# Reshaping a nanobody against the toxin RelE

The starting design was a 124-residue nanobody, modelled with its CDR3 loop lying along a strand of the toxin RelE from unclassified Candidatus Heimdallarchaeota.

Target sequence: MVKNHEFEVFLLPIASKELERLPKKIQKQIKDFLKNLNQPLLVSSRKLKGADDTYRVRIGDYRVLYKIYFEENIVVIIKIAHRKHAYK

Starting nanobody: QVQLVESVGGLVQPGDSLRLSCAASGPTFDDYSFAWFRQVPGKEREFVSHISKDGGTDYADSVEGRFTISRDSAKRTVYLQMNTLAPEDTAAYYCAATLLYLLRPRSGRFYDSWGQGTLVTVSS

Modelled complex:
């Protein structure tokens, strides 16, 4: 059966605050990527092992962590961090 | 909690324009994202437009190019400018708000504050 499978994308409050602190150019780059997550299966990203449907993508010097809830058709942006802080 | 009150809608002719406003009362207007939804009796509520707290906008395909959402922080008001109205735009229009940062929203499930709705009728 063919249906419109657009996913709704939102940022957790903490990720939204992390985004706000970034330089405007980087904010635009990240937002442009996030808009494509309404069809998350068409987006190339790295799936994390050990966590259900959790993905990581690099955008410039930053990493964006997100989770896909296929049953609910939701993508939740969990974290936006500078890559040098991602190992702490 | 934000409280939302829509302006009075109206009866208009095809091709007319109408501007709806949604007054938002309560603290922290700038922390909210807003949307317009509409509902025809007997049908599900339909996404119309969204404006994020940073000013980014999104539109349903059926209204893109004809409708414009905007916000005015000084007046604590959200607007929907509706141009080139057609009979299929006849519906009750609802303003909605959320503290979540939504990208490309389509359903109302993430909006926790709603206006009471206002009727827009486009006659044939």
């Amino acid at each position: 059966m063919v249906k419109n499978h657009e996913f709704e994308v939102f940022l957790l409050p903490i990720a939204s605050k992390e985004l706000e602190r970034l330089p405007k150019k980087i904010q635009k780059q990240i937002k442009d990527f996030l808009k494509n997550l309404n069809q998350p299966l068409l987006v190339s990203s790295r799936k994390l092992k050990g966590a259900d449907d959790t993905y990581r993508v690099r955008i410039g010097d930053y990493r964006v962590l997100y989770k896909i809830y296929f049953e609910e058709n939701i993508v939740v942006i969990i974290k936006i961090a500078h890559r040098k802080h991602a190992y702490k | 909690q934000v409280q939302l009150v829509e302006s009075v809608g109206g009866l208009v002719q095809p091709g007319d324009s109408l501007r709806l406003s949604c007054a938002a009362s309560g603290p922290t207007f700038d922390d909210y994202s807003f949307a317009w939804f509409r509902q025809v009796p007997g049908k599900e509520r339909e996404f119309v437009s969204h404006i994020s707290k940073d000013g980014g906008t999104d539109y349903a395909d059926s209204v893109e190019g004809r409708f414009t959402i905007s916000r005015d922080s000084a007046k604590r008001t959200v607007y929907l400018q509706m141009n080139t109205l057609a009979p299929e735009d006849t519906a009750a229009y609802y303003c909605a708000a959320t503290l979540l940062y939504l990208l490309r929203p389509r359903s109302g499930r993430f909006y926790d504050s709603w206006g009471q709705g206002t009727l827009v009728t486009v006659s044939s």

Residues are numbered sequentially along each chain, without an antibody scheme. All structures and binding effects here were computed, and none was measured.

The nanobody's Tyr101 and Leu103 made backbone hydrogen bonds with the target's Leu11 and Val9. Its Leu100, Leu102 and Phe110 gathered around target Phe10, while Arg104, Arg106, Ser107 and Arg109 met an acidic region that included target Glu6, Glu8 and Glu72. From CDR2, Lys53 reached target Ser16 and Glu20, and Asp54 paired with target Lys31.

Each round tested swaps in the nanobody against the incumbent, the best design up to that point.

## 1. Gly56Thr

We begin in CDR2, where Gly56 had no steady contact with the target. With Gly56Thr, the design ranked about the same, and the starting sequence stayed. The threonine only grazed target Lys31, probably too lightly to matter.

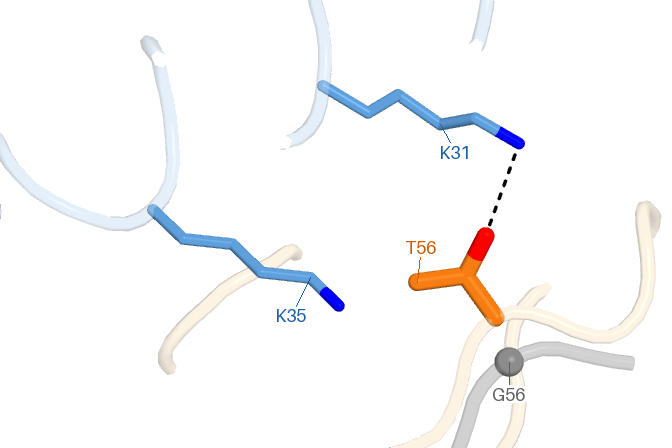
Gly56Thr near target Lys31 and Lys35, with the old side chain gray, the new one orange and target residues blue. These views use one predicted model apiece and draw its polar contacts as dashes; the text follows the consensus of the predictions, so the two can differ.

## 2. Ser107Thr

In CDR3, Ser107 hydrogen-bonded to target Glu8 through both backbone and side chain. Ser107Thr ranked better and became the incumbent. Threonine kept those bonds and also packed against Glu8, although the nanobody's Lys53 lost its bond to target Ser16. The extra methyl group likely added contact while preserving the hydroxyl.

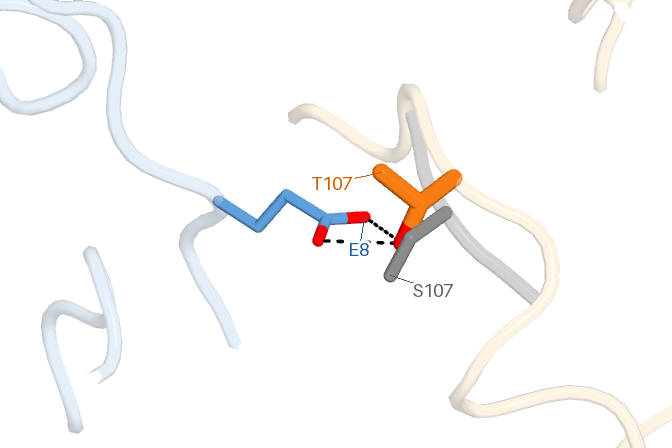
Ser107Thr beside target Glu8.

## 3. Leu102Ile

Leu102 rested against the ring of target Phe10. Leu102Ile left the ranking essentially unchanged and was not kept. Isoleucine touched the same ring, and the nanobody's Lys53 regained its bond to target Ser16. Either isomer apparently supplied enough nonpolar surface.

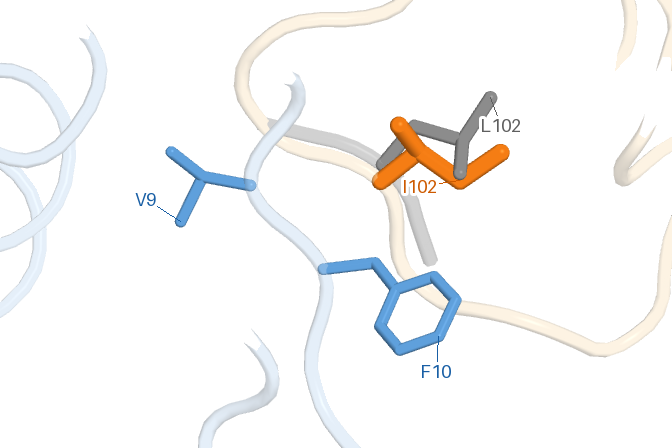
Leu102Ile with target Val9 and Phe10.

## 4. Leu103Glu/Thr107Arg

Now take a pair of swaps, Leu103Glu/Thr107Arg. Leu103 sat among target Val9, Leu11 and Leu34, while Thr107 held target Glu8.

The pair ranked far worse and was dropped. No reliable binding pose emerged. Burying a carboxylate among hydrocarbon side chains is costly, and arginine lacks threonine's compact hydroxyl, so either swap could have been responsible.

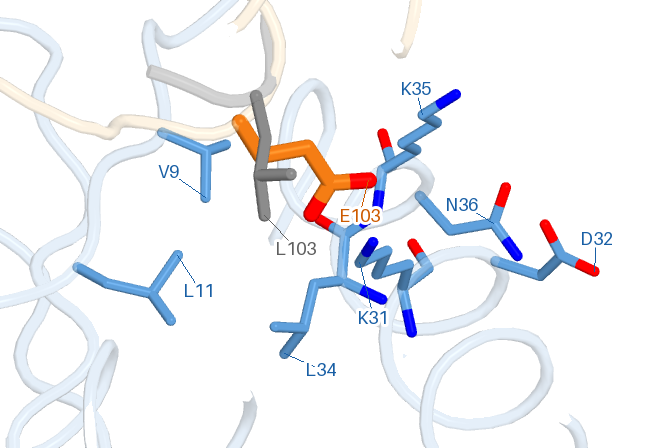
Leu103Glu, laid onto the earlier design's pose, near target Val9, Leu11, Leu34 and Lys35.

## 5. Leu103Ile

Leu103Ile changed the branching of the residue that lay on that nonpolar patch and bonded to target Val9's backbone. It was predicted to stabilize the complex, and it joined Thr107 in the incumbent.

Isoleucine preserved the old contacts and also reached target Lys35. Its shape may have fitted better between the target's strand and helix, and branching close to the backbone tends to favor an extended chain.

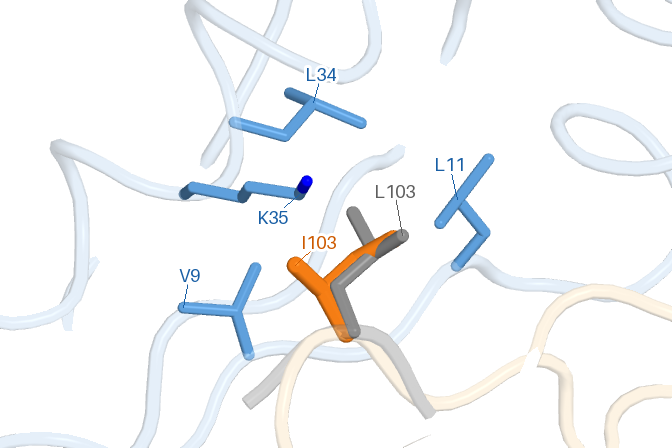
Leu103Ile among target Val9, Leu11, Leu34 and Lys35.

## 6. Arg109Phe

Arg109 formed a salt bridge with target Glu8, hydrogen-bonded to the backbone of Glu72 and Asn73, and leaned on Ile74. Arg109Phe was expected to hurt badly, so arginine stayed. The variant could not be placed with confidence. A phenyl ring offers neither charge nor hydrogen-bond donors, which likely made it a poor partner for these oxygen atoms.

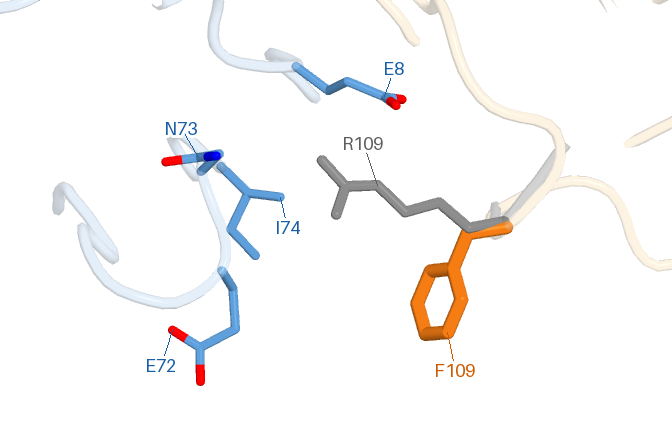
Arg109Phe near target Glu8, Glu72, Asn73 and Ile74.

## 7. Tyr101Lys

Besides its backbone bond to target Leu11, Tyr101 by now packed against Leu11, Ser16 and Lys31. Tyr101Lys ranked far below the incumbent and was discarded, with no dependable pose to inspect. A positive charge may have been unwelcome between the target's nonpolar Leu11 and its positively charged Lys31.

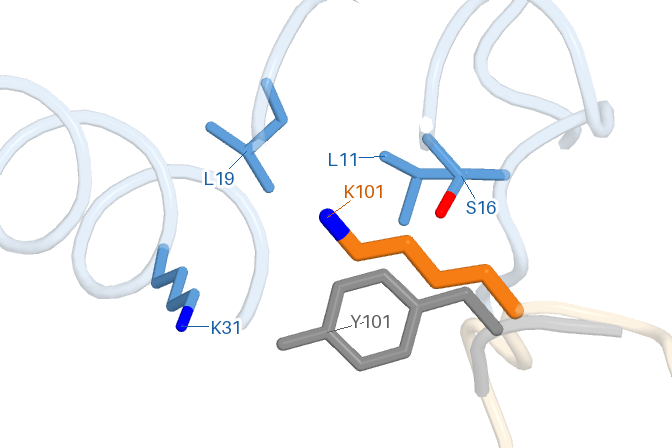
Tyr101Lys, laid onto the earlier design's pose, near target Leu11, Ser16, Leu19 and Lys31.

## 8. Leu100Ser/Leu102Val

Leu100Ser/Leu102Val shortened both leucines that pressed on target Phe10. The prediction was a strongly destabilized complex, and both leucines were retained.

Serine and valine merely brushed the ring. The nanobody's Tyr101 also lost contact with target Ser16, and its Arg109 lost the bond to target Asn73. Uncovering Phe10 probably loosened the loop, though the blame cannot be divided between the swaps.

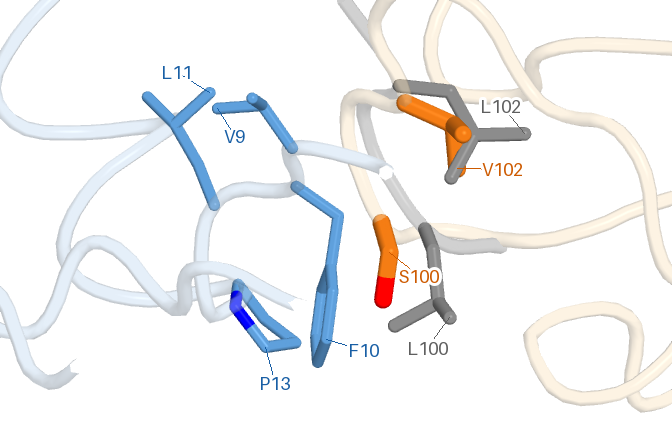
Leu100Ser/Leu102Val with target Val9, Phe10, Leu11 and Pro13.

## 9. Arg106Asp

Arg106 bonded to target Glu8 through its own backbone. Reversing its charge with Arg106Asp produced a design that ranked far worse and was set aside.

Aspartate made no lasting contact, and the nanobody's Thr107 and Arg109 also lost their polar links to Glu8. Repulsion between carboxylates plausibly pushed this stretch away. Notice that a side chain can matter even when the visible bond comes from the backbone.

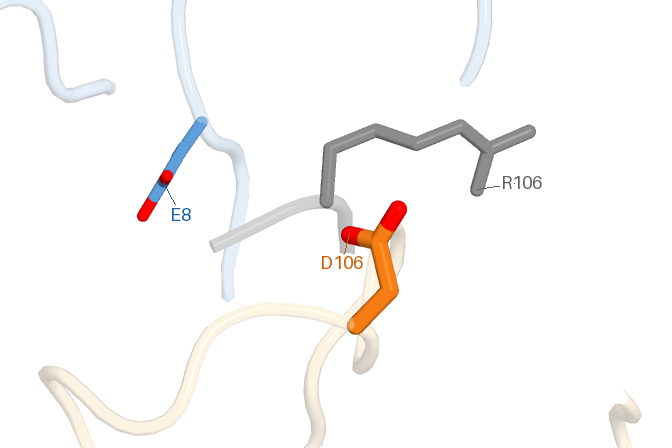
Arg106Asp near target Glu8.

## 10. Leu102Phe

Leu102Phe put an aromatic ring where leucine had touched target Phe10. This was expected to hurt, and the incumbent stood. The new ring still packed on Phe10, but the nanobody's Arg109 lost contact with target Ile74. Since isoleucine had been tolerated, the added bulk may have disturbed the surrounding fit.

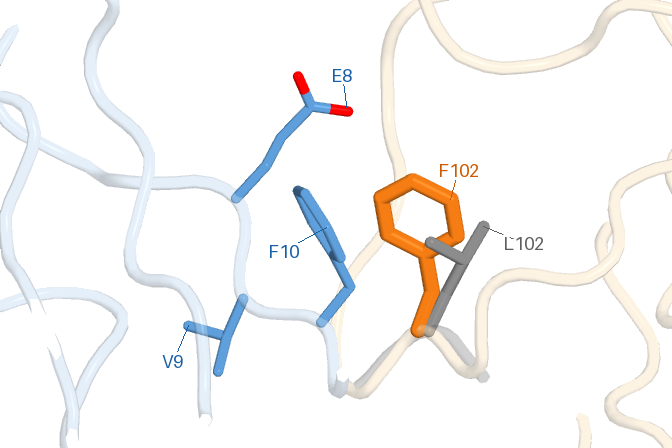
Leu102Phe with target Glu8, Val9 and Phe10.

## 11. Arg106Ile

Arg106Ile placed a nonpolar side chain on the residue whose backbone held target Glu8. It ranked worse, though less severely than aspartate had, and was not adopted.

Isoleucine kept the backbone bond and even added packing against target Glu6 and Glu8. Together, these variants suggested a preference for positive charge near the glutamates, with a neutral residue second and a negative one last.

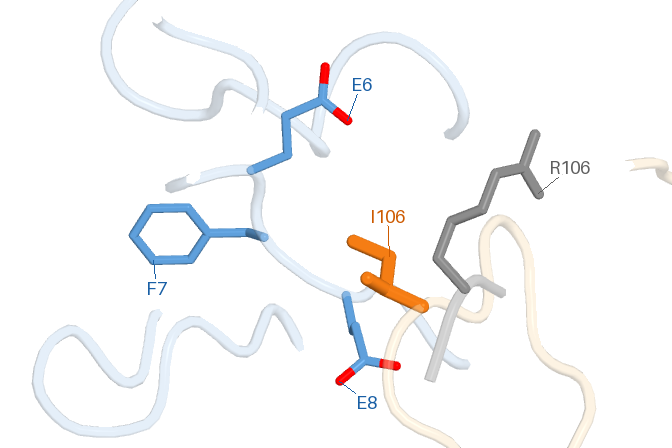
Arg106Ile beside target Glu6, Phe7 and Glu8.

## 12. Pro105Leu

Pro105 made only glancing contact with target Glu8. Pro105Leu was expected to help and was carried forward.

Leucine packed against Glu8, and the nanobody's neighboring Arg104 gained packing on target Glu6, a salt bridge to Glu8 and a backbone bond with Val9. In exchange, its Leu102 came off target Phe10, and its Thr107 lost its side-chain bond and packing with Glu8. Removing proline's ring probably freed the loop to follow the target strand further.

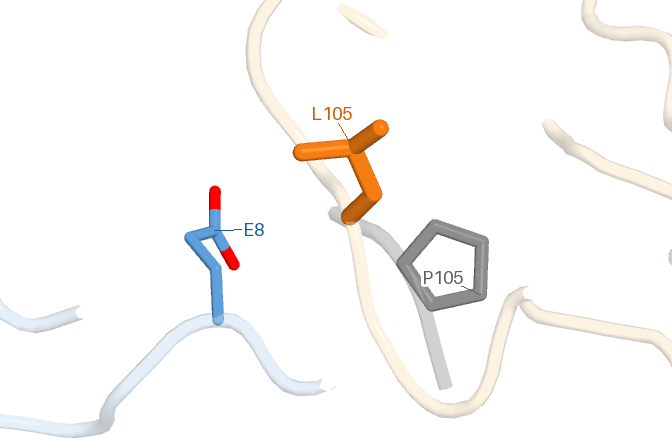
Pro105Leu beside target Glu8.

## 13. Arg104Asn/Phe110Leu

Arg104 now bridged target Glu6 and Glu8 and bonded to Val9's backbone, while Phe110 lay against target Phe10 and Ile74. Arg104Asn/Phe110Leu was predicted to destabilize the complex greatly and was rejected.

The modelled pose was too uncertain to interpret. Losing the charge or losing the aromatic surface could each explain the result, and this round could not separate them.

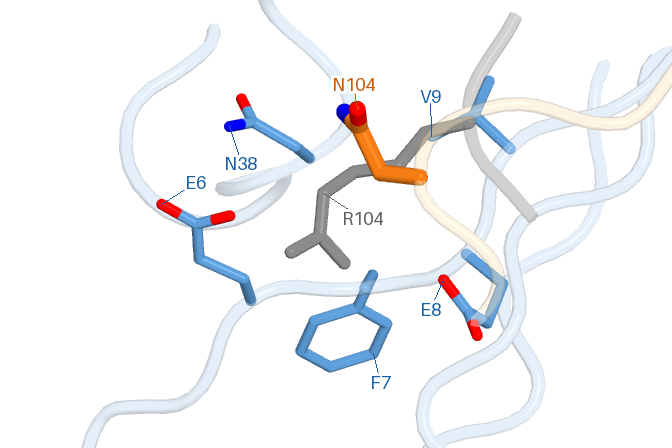
Arg104Asn, laid onto the earlier design's pose, near target Glu6, Glu8, Val9 and Asn38.

## 14. Gly56Thr/Tyr101Gln

Gly56 still had no steady partner, whereas Tyr101 bonded to target Leu11's backbone and touched Leu11, Ser16, Leu19 and Lys31. Gly56Thr/Tyr101Gln ranked better, and both swaps entered the incumbent.

Thr56 made no stable contact. Gln101 kept the backbone bond and the packing on Leu11 and Ser16, gave up Leu19 and Lys31, and added a hydrogen bond to Ser16. The nanobody's Leu100 gained contact with target Leu12, while its Lys53 lost the salt bridge to target Glu20.

Gly56Thr alone had made little difference, which points toward glutamine, although that test used an earlier background. Unlike lysine, a neutral amide could plausibly engage Ser16 without bringing charge near Lys31.

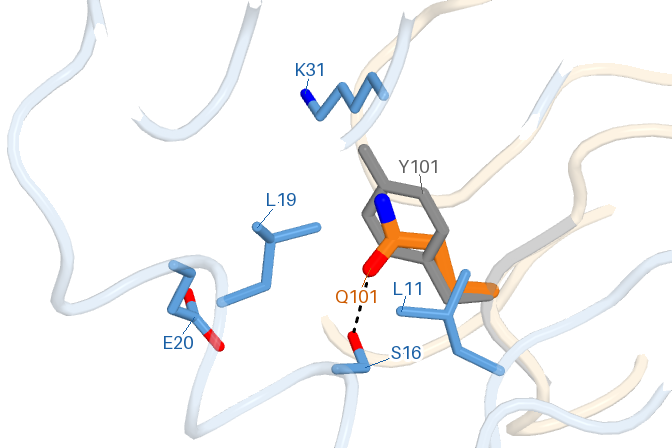
Tyr101Gln with target Leu11, Ser16, Leu19, Glu20 and Lys31.

## 15. Leu100Ile

Leu100 now spanned target Phe10 and Leu12. With Leu100Ile, the design ranked far worse, so leucine remained. No trustworthy pose was found, leaving no contacts to explain so large an effect. Branching nearer the backbone may have crowded this spot, even though the same exchange had been tolerated at position 102 and favored at 103.

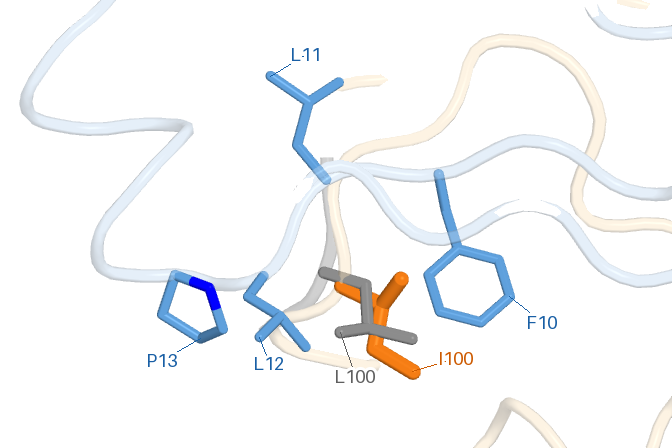
Leu100Ile, laid onto the earlier design's pose, near target Phe10, Leu11, Leu12 and Pro13.

## 16. Arg104Gly

Arg104Gly removed the side chain that paired with target Glu6 and Glu8. A large destabilization was predicted, and the incumbent was kept. The variant had no convincing pose. Here position 104 changed alone, supporting its importance: glycine could form no salt bridges and may also have slackened the backbone beside target Val9.

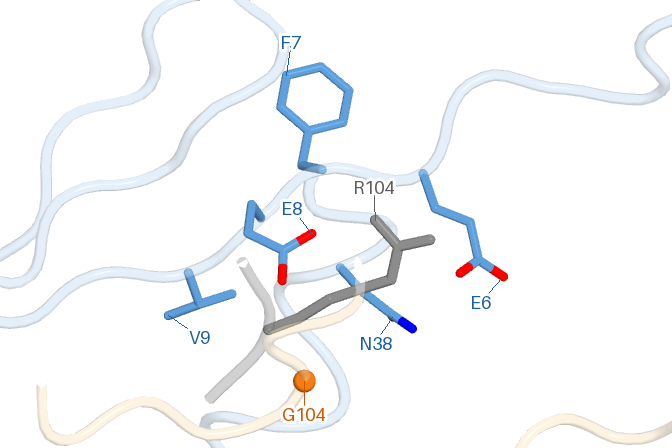
Arg104Gly near target Glu6, Phe7, Glu8, Val9 and Asn38.

## What the predictions favor against RelE

The best design came from round 14 and carried Gly56Thr/Tyr101Gln/Leu103Ile/Pro105Leu/Ser107Thr. It ranked far better than the start, with a confidently predicted interface.

Final nanobody: QVQLVESVGGLVQPGDSLRLSCAASGPTFDDYSFAWFRQVPGKEREFVSHISKDGTTDYADSVEGRFTISRDSAKRTVYLQMNTLAPEDTAAYYCAATLLQLIRLRTGRFYDSWGQGTLVTVSS

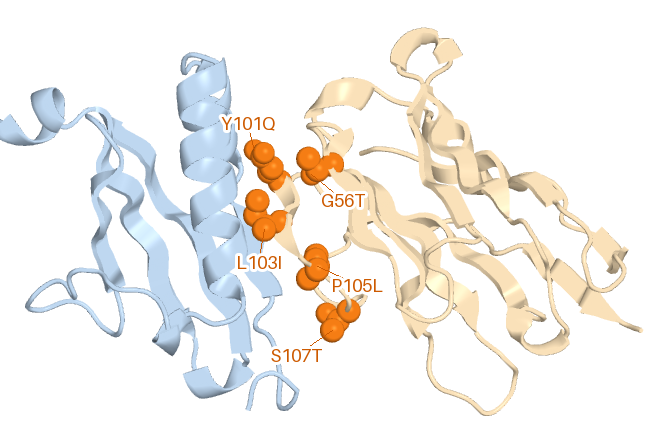
The final complex, with the target pale blue, the nanobody pale orange and side chains that differ from the start as orange spheres.

The predictions favored a CDR3 that followed the target's strand, with backbone bonds from nanobody positions 101, 103 and 104 to target Leu11 and Val9. Along that stretch, they preferred leucine at 100 over target Phe10 and Leu12, a neutral residue such as glutamine at 101 beside Ser16, and isoleucine at 103 against Val9, Leu11, Leu34 and Lys35. Leucine suited 105 better than proline, and leucine or isoleucine suited 102. The nanobody's Phe110 covered target Phe10 and Ile74, though it was never changed alone.

The target's acidic region favored arginines at nanobody positions 104, 106 and 109, which finally engaged Glu6 and Glu8, Glu8, and Glu72, respectively. Thr107 helped when introduced but ended without a steady contact. In CDR2, Lys53 and Asp54 held target Ser16 and Lys31, but neither was varied.

The predictions argued against replacing those arginines, especially with an acid at 106, and against lysine at 101, phenylalanine at 102 or isoleucine at 100. On the weaker evidence of paired swaps, they also discouraged burying a charge at 103 or shrinking the side chains around target Phe10.